User: The target is small ribosomal subunit protein bS6, from the PVC group: MTSYDAMIILTLPVTEQTLEEKLDKIRAEIEKLGGTVGQITRLGRQSFARPLQKQDAGFYVLITFDMAPAKIVTLRERLKLNQDVFRAQVTLAAATPNEVAQKTVQPAPAKATNPA
The starting antibody Fv is: VH: QVQLVQSGAEVKKPGSSVKVSCKASGGTFGYRFIGWVRQAPGQGLEWVGSVFAKYSLTNYARKFQGRVTITADKSSNIAYMELTSLRFEDTAVYYCARDNGYYDERNGEYIPSAFDVWGQGTTVTVSS VL: QSALTQPPSASGSPGQSVTISCTGTYNDIDDFDYVSWYQQHAGKVPKLMIFEDKPYNSGVPDRFSGSKSGNTASLTVSGLQAEDEADYYCSSYNLFDALWVFGGGTKLTVL

Predicted structure:
């Protein structure tokens, strides 16, 4: 098991409801290959510096995960077939992310941010 | 303890550009956002933009889109904000700040939340 | 750019409670937004005080608290002290768009 980053660009449009469905599908692909999803960072809609394949923006998501290195080629192939995924780049994760402080005063969101 | 140290004060003419630096010491930027927030004299705080430092991915406030470029140098732990076509109203103190987020254990979602570490600020004065 | 509306000023006497409001336009605070409050003394850098409803860390007195309902967030300072005289800013983070926005600020005067 080795730690990886998947930088994923989702094809627009993306809504909050469809984002959850799209992320669940990607999570399932990782799990089907025996991987474990660690952390998901939403980076939002971002304009490309130059249009790519006639697209001028996408929705960026970073997913960190563990997986056997032998499965990464298959994961990349499955992500390329996902119609929601405009691009995916899978690379080795940094040694460790900066520690995320667990604060006693950091409440969970109380609103529709957790519909699942 | 991470500290953010910014470059020194700048005096610029209208129509020119400024590039402010923000260096992390005592740690790295890592998988965190570095935000740029400015404050004009006698005015409030205004978010200019941010960079997710590990991947140099940026978001900008609409007001600054087209005039601002925020970057991060992964190897040196320095973030930069460049503002072009300077106007008199761009006179402000420019702060860099790092988010202090957490991962929601239920779904692994990163919640960057708020800026807890602030640089000392860089005064940019635009005058003729 | 969306704005968060704060009253330009607030005041109270020592020992009293003061509440400062922060109202978003249409959806700035309501859905998928995380609210924070910053204190800024004259000539100083901003200091993070409140994330959502509670003091950010043990360096923030328990007399500072936050609340959020609908399109409005509130900062409450109870047991007001002279050192609380400062400017206060709310901010909102939108998880979906990965964007921050600040309120216009409130000058708190301790009488």
């Amino acid at each position: 098991m080795t730690s990886y980053d998947a930088m994923i660009i989702l094809t627009l449009p993306v809504t909050e409801q469809t984002l959850e469905e799209k992320l669940d599908k990607i999570r399932a692909e990782i799990e089907k290959l025996g991987g474990t999803v660690g952390q998901i960072t939403r980076l939002g809609r971002q304009s490309f510096a130059r249009p790519l394949q006639k697209q001028d923006a996408g929705f960026y998501v970073l997913i960190t995960f563990d997986m056997a290195p032998a499965k990464i080629v298959t994961l990349r192939e499955r992500l390329k077939l996902n119609q929601d995924v405009f691009r995916a780049q899978v690379t080795l994760a940094a040694a460790t992310p900066n520690e995320v402080a667990q604060k006693t005063v950091q409440p969970a969101p109380a609103k529709a941010t957790n519909p699942a | 303890q991470v500290q953010l140290v910014q470059s020194g004060a700048e005096v610029k003419k209208p129509g020119s550009s400024v590039k402010v630096s923000c260096k992390a010491s005592g740690g790295t930027f890592g998988y965190r956002f570095i935000g740029w927030v400015r404050q004009a004299p006698g005015q409030g705080l205004e978010w200019v933009g941010s960079v997710f430092a590990k991947y140099s991915l940026t978001n900008y406030a609409r007001k600054f889109q087209g005039r601002v470029t925020i970057t991060a140098d992964k190897s040196s732990n320095i973030a930069y904000m460049e503002l072009t076509s300077l106007r008199f109203e761009d006179t402000a103190v420019y702060y860099c700040a790092r988010d202090n987020g957490y991962y929601d254990e239920r779904n692994g979602e990163y919640i960057p939340s708020a800026f807890d570490v602030w640089g000392q600020g860089t005064t940019v004065t635009v005058s003729s | 750019q969306s704005a968060l509306t704060q009253p330009p000023s607030a005041s109270g006497s020592p020992g009293q409670s003061v509440t400062i409001s922060c109202t978003g336009t249409y959806n700035d605070i309501d859905d998928f937004d995380y609210v924070s409050w910053y204190q800024q003394h004259a000539g100083k850098v901003p200091k993070l005080m409140i994330f959502e409803d509670k003091p950010y860390n043990s360096g923030v007195p328990d007399r500072f608290s936050g609340s959020k309902s609908g399109n409005t967030a509130s900062l409450t300072v109870s047991g007001l002290q002279a050192e609380d005289e400062a400017d206060y800013y709310c901010s909102s983070y939108n998880l979906f768009d990965a964007l921050w926005v600040f309120g216009g600020g409130t000058k708190l005067t301790v009488l």
Where do they meet?

Reply: The heavy chain (HC) covers a sheet bearing target Asp5, Met7, Leu43 and Leu62, and pairs with a strand edge at Ile40. The light chain (LC) reaches target Val14, Leu19, Arg45 and Phe59. Numbering is sequential along each chain, and residues without HC or LC are the target's. All structures and effects here are computed, and none is confirmed by experiment.

User: What happens with HC Tyr102Asn, LC Ile29Tyr and LC Tyr34His?

Reply: Predicted affinity rises, making this the best design so far. HC 102 stops touching Gln106, LC 34 leaves Pro109, and LC 29 has no stable contact either way. As the pose shifts, HC Tyr110 meets Gln39, while HC Tyr103 trades its Gln39 hydrogen bond for packing against Lys103. These contacts do not clearly explain the gain.

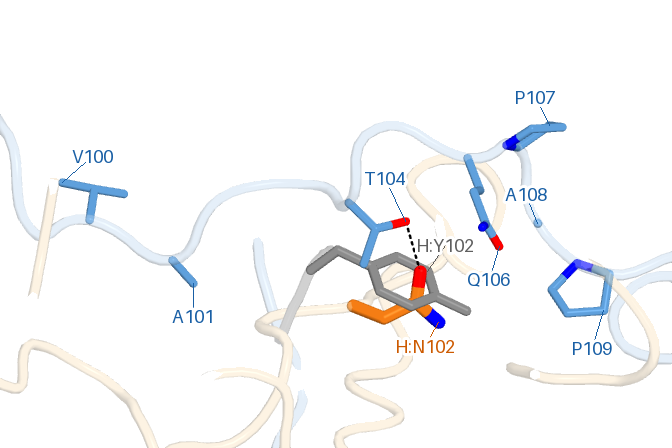
HC Tyr102Asn near Gln106 and Pro109, with the old side chain gray, the new one orange and target residues blue. Dashes in these pictures mark polar contacts in a single prediction; a bond that most other predictions lack is treated as absent in the text.

User: Building on that, what about HC Gly101Lys, Arg106Ser and Asn107Tyr?

Reply: Together they bring a large predicted loss. HC Lys101 hydrogen-bonds to Gln39, and HC 106 stays out of contact. HC Tyr107 lies against Arg42, giving up a backbone hydrogen bond to Arg27. The backbone pairing of HC Gly108 with Ile40 also breaks, suggesting a displaced loop.

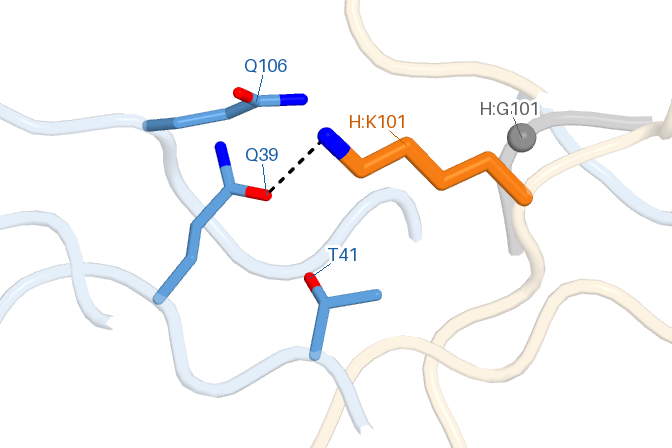
HC Gly101Lys with Gln39, Thr41 and Gln106.

User: And HC Asn107Tyr with LC Leu95Ile and Phe96Tyr?

Reply: This design is predicted to diminish binding. The Arg27 bond and the HC Gly108 pairing disappear again, and LC Ile95 only grazes Arg42, where leucine packed. LC Tyr96 keeps Phe59 and gains a backbone bond to Arg45, but leaves Val14, Thr15, Glu16 and Leu19. Its hydroxyl may suit that largely nonpolar patch poorly.

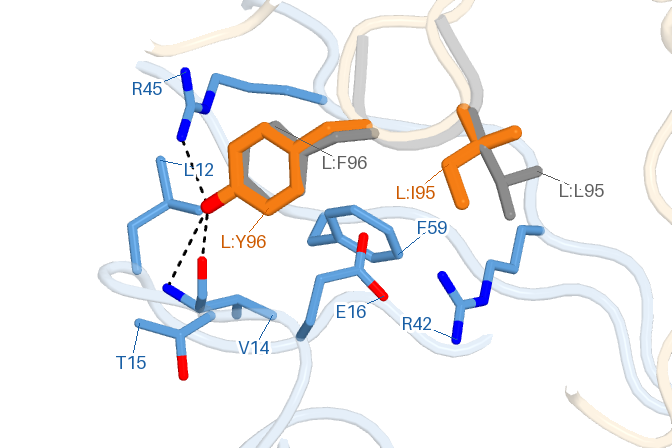
LC Phe96Tyr and Leu95Ile with Val14, Arg42, Arg45 and Phe59.

User: How does HC Asn107Tyr fare alongside HC Asn102Phe?

Reply: Predicted affinity falls. HC 102 makes no lasting contact before or after. HC Tyr107 reaches Glu16 and Arg42, at the expense of the Arg27 bond. Each design with this tyrosine loses the HC Gly108 pairing, so the ring may pull the loop from the strand edge.

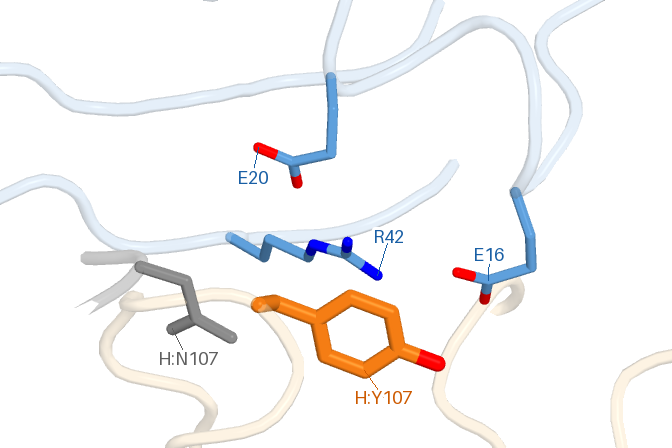
HC Asn107Tyr with Glu16, Glu20 and Arg42.

User: What do HC Tyr103Glu, LC Glu52Leu and LC Pro55Tyr do?

Reply: They are predicted to diminish binding sharply. HC Glu103 merely brushes Lys103, forming no salt bridge to replace the ring's packing. Neither LC position holds the target, before or after, but HC Gly108 releases Ile40 and LC Phe96 leaves Leu19.

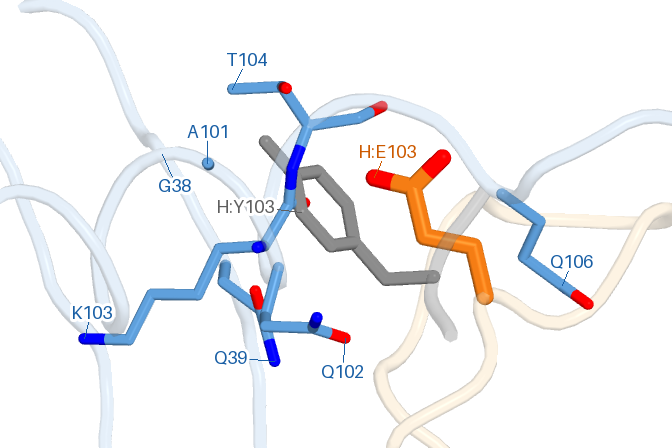
HC Tyr103Glu with Gln39, Lys103 and Thr104.

User: Suppose HC Gly101Lys is paired with LC Phe96Tyr?

Reply: The predicted loss is large. HC Lys101 bonds to Gln39 again, and LC Tyr96 bonds to the Glu16 backbone but loses Leu19. HC Leu57 also comes away from Met7 and Leu43. The new polar contacts apparently cannot replace that hydrophobic packing.

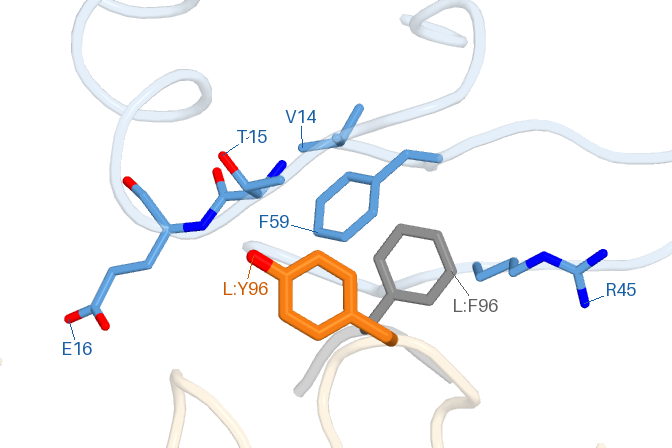
LC Phe96Tyr with Val14, Thr15, Glu16 and Phe59.

User: What about HC Thr28Asn and Thr58Val?

Reply: Predicted affinity is essentially unchanged, so the best design so far stands. HC 28 swaps packing on Glu99 for a bond to its backbone, while HC 58 loses a backbone bond to Gln46. Asp5 exchanges its hydrogen bond with HC Tyr55 for a salt bridge with HC Lys54. These trades may cancel.

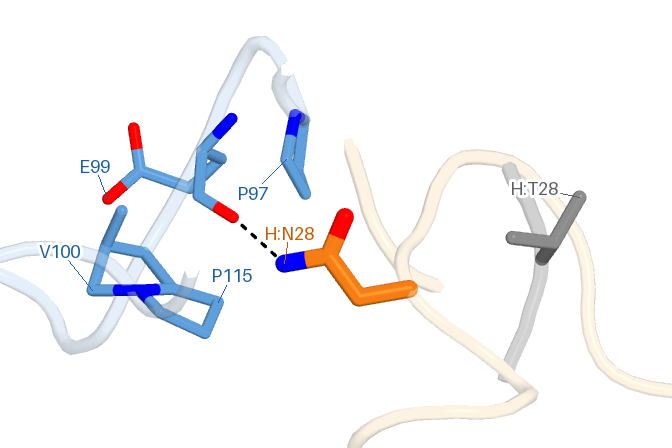
HC Thr28Asn with Pro97, Glu99 and Val100.

User: And HC Gly30Lys, Tyr55Leu and Gly101Lys?

Reply: Predicted affinity falls steeply. HC Lys30 reaches Ala94, but HC Leu55 retains only Met7, losing the tyrosine's Leu62 packing and Asp5 hydrogen bond. HC Lys101 finds Gln39 once more. Every design with that lysine fares badly, hinting that the loop needs glycine's small size or flexibility, though the edit never appears alone.

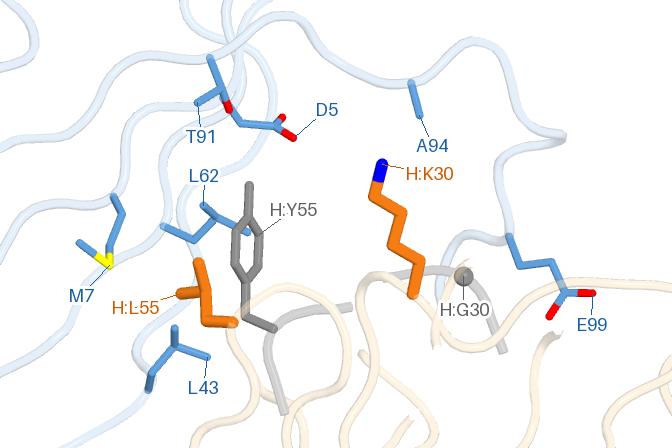
HC Tyr55Leu and Gly30Lys with Asp5, Met7, Leu62 and Ala94.

User: How do HC Leu57Phe and LC Leu95Phe fare?

Reply: The result is a predicted loss. HC Phe57 keeps Leu43 and Tyr60 but exchanges Met7 for Gln46. LC Phe95 adds Glu16 to its Arg42 contact, while neighboring LC Phe96 loses Leu19. The bulkier rings may disturb the fit against those hydrophobic residues.

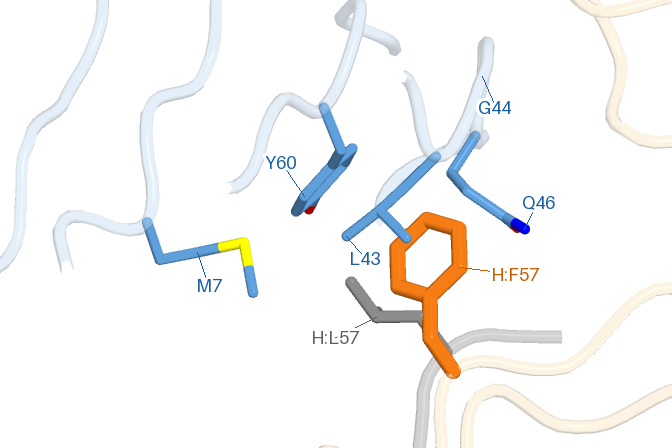
HC Leu57Phe with Met7, Leu43, Gln46 and Tyr60.

User: What comes of HC Thr28Ser, Lys54Gly and Asn100Gly?

Reply: Predicted affinity drops substantially. HC Ser28 loosens its contact with Glu99, HC Gly54 loses faint contacts with Asp5 and Ala94, and HC 100 remains off the interface. Added glycines may slacken the loops, consistent with HC Gly108 leaving Ile40.

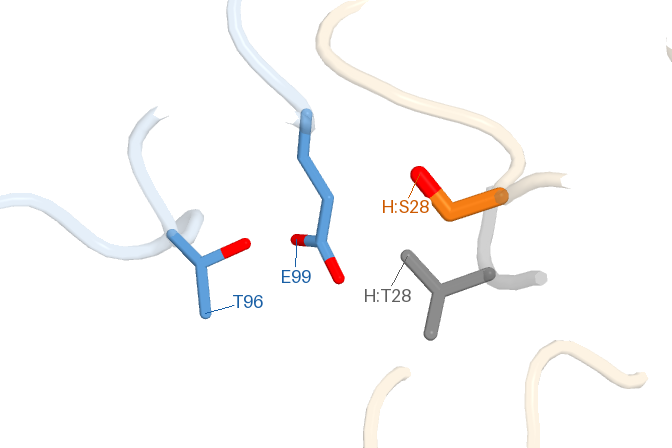
HC Thr28Ser with Thr96 and Glu99.

User: What about HC Lys54Ile and Glu105Leu?

Reply: The pair is predicted to boost binding and becomes the best design so far. HC Ile54 packs against Ala94, which lysine only skimmed, and HC Leu105 meets Gln106, where glutamate had no stable partner. HC Tyr31 adds bonds to Gln39 and the Ala95 backbone, though HC Tyr55 leaves Leu62. Nonpolar side chains plausibly settle the target's tail better than charged ones, but neither edit can be credited alone.

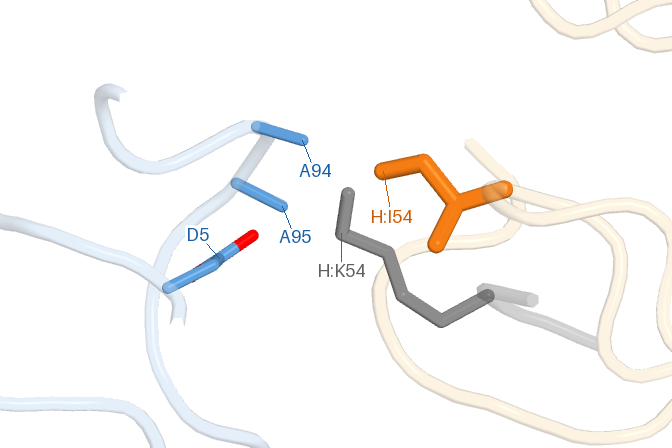
HC Lys54Ile with Asp5, Ala94 and Ala95.

User: From there, what do HC Arg32Lys and Asn102Asp do?

Reply: They give a predicted loss. HC Lys32 keeps the charge but loses arginine's packing on Asn98 and bond to the Glu99 backbone, perhaps because it lacks the flat guanidinium group. HC 102 remains marginal, now brushing Thr113. HC Tyr31 also slips from Gln39, Ala94 and Thr96.

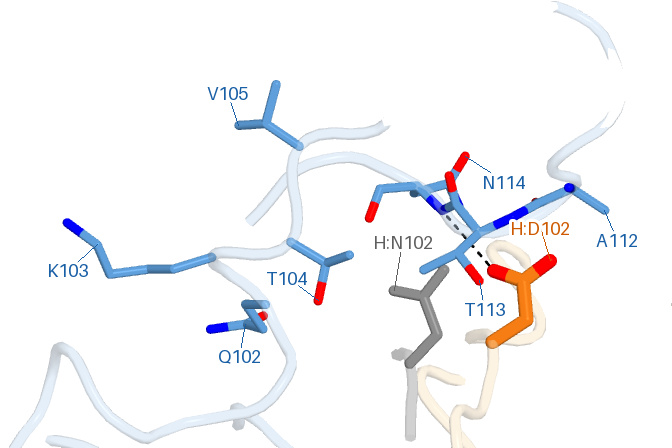
HC Asn102Asp with Lys103, Val105 and Thr113.

User: And HC Tyr110Gly with LC Tyr93Arg?

Reply: Predicted affinity falls a long way. HC Gly110 preserves the backbone pairing with Ile40 but has no ring to cover Gln39, Asn98 and Val100. LC Arg93 bonds to the backbone of Arg42, which tyrosine only grazed. The missing ring probably matters, as it bridges strand and tail.

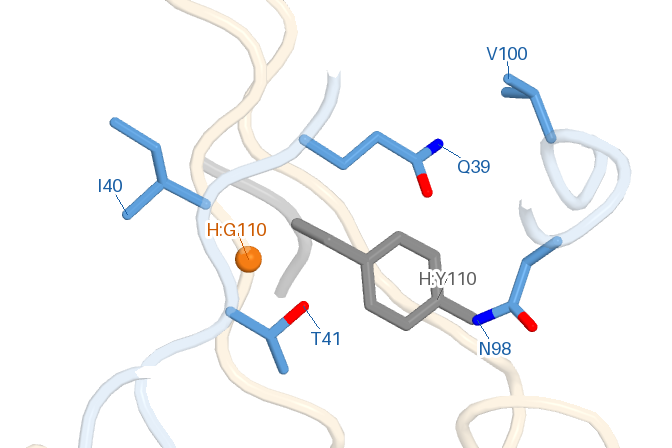
HC Tyr110Gly with Gln39, Ile40, Asn98 and Val100.

User: What happens with HC Glu109Pro and LC Phe96Met?

Reply: This is predicted to diminish binding. HC Pro109 cannot keep the Arg42 salt bridge and hardly reaches Ile40. LC Met96 gains Glu16 and a backbone bond to Arg45 but, like tyrosine there, misses Leu19. Either edit could be responsible.

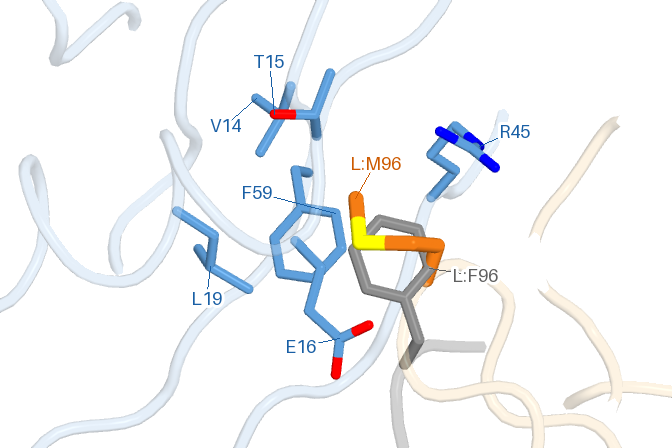
LC Phe96Met with Val14, Leu19, Arg45 and Phe59.

User: How about HC Ile54Val, HC Tyr110Glu and LC Asp31His?

Reply: Predicted affinity declines. The shorter HC Val54 only skims Ala94. HC Glu110 loses both the ring's packing and the Ile40 pairing, keeping just a faint touch on Lys103. LC 31 stays clear of the target. Lost nonpolar contact is a likely cause.

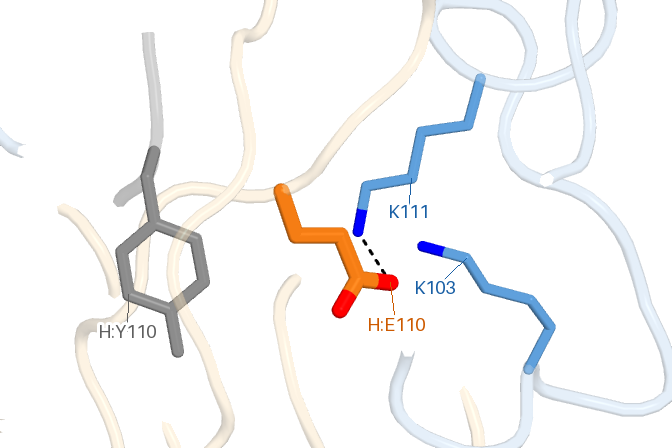
HC Tyr110Glu with Lys103 and Lys111.

User: And HC Gly30Met with Tyr31His?

Reply: A large predicted loss follows. HC Met30, like glycine, scarcely meets the tail. HC His31 keeps the Asp5 bond and Leu62 packing, but loses Gln39, Thr64 and the stretch from Ala94 to Asn98. HC Tyr55 also releases Asp5. Histidine seems too short to span sheet and tail.

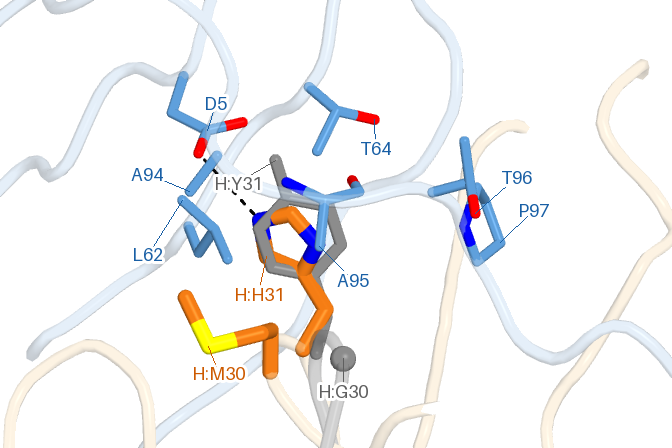
HC Tyr31His and Gly30Met with Asp5, Leu62, Thr64 and Ala94.

User: Which design is best overall?

Reply: The one carrying HC Lys54Ile, Tyr102Asn and Glu105Leu with LC Ile29Tyr and Tyr34His. It shows a large predicted gain over the start, with a confidently modelled interface.
Its sequence is: VH: QVQLVQSGAEVKKPGSSVKVSCKASGGTFGYRFIGWVRQAPGQGLEWVGSVFAIYSLTNYARKFQGRVTITADKSSNIAYMELTSLRFEDTAVYYCARDNGNYDLRNGEYIPSAFDVWGQGTTVTVSS VL: QSALTQPPSASGSPGQSVTISCTGTYNDYDDFDHVSWYQQHAGKVPKLMIFEDKPYNSGVPDRFSGSKSGNTASLTVSGLQAEDEADYYCSSYNLFDALWVFGGGTKLTVL

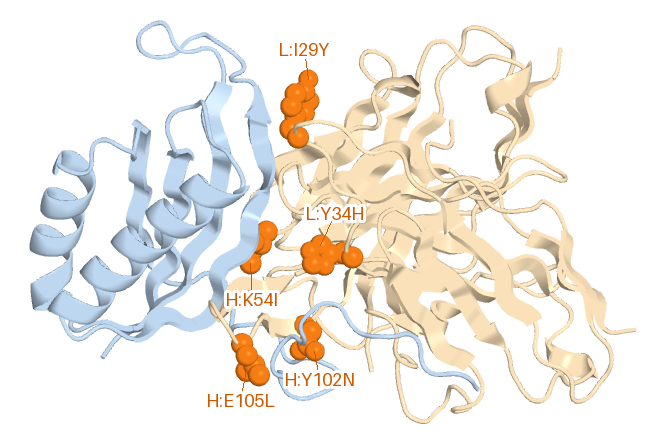
The whole final complex, with the target pale blue, the binder pale orange and side chains that differ from the start as orange spheres.

User: What does this target want from a binder?

Reply: The predictions favor tyrosines at HC 31, 103 and 110, linking Gln39 to the tail, with HC Arg32 holding Asn98 and Glu99. On the sheet, they favor HC Tyr55 bonding to Asp5 and HC Leu57 against Met7, Leu43 and Tyr60. Aliphatic side chains at HC 54 and 105 appear to suit Ala94 and Gln106, and phenylalanine at LC 96 suits Val14, Leu19 and Phe59. HC Glu109 and LC Asp97 supply acidic partners for Arg42 and Arg45, while HC Tyr110 pairs its backbone with Ile40.

The predictions disfavor lysine at HC 101, tyrosine at HC 107, phenylalanines at HC 57 and LC 95, and trading hydrophobic packing for an extra hydrogen bond. Since the edits come in groups, each single-position preference remains an inference.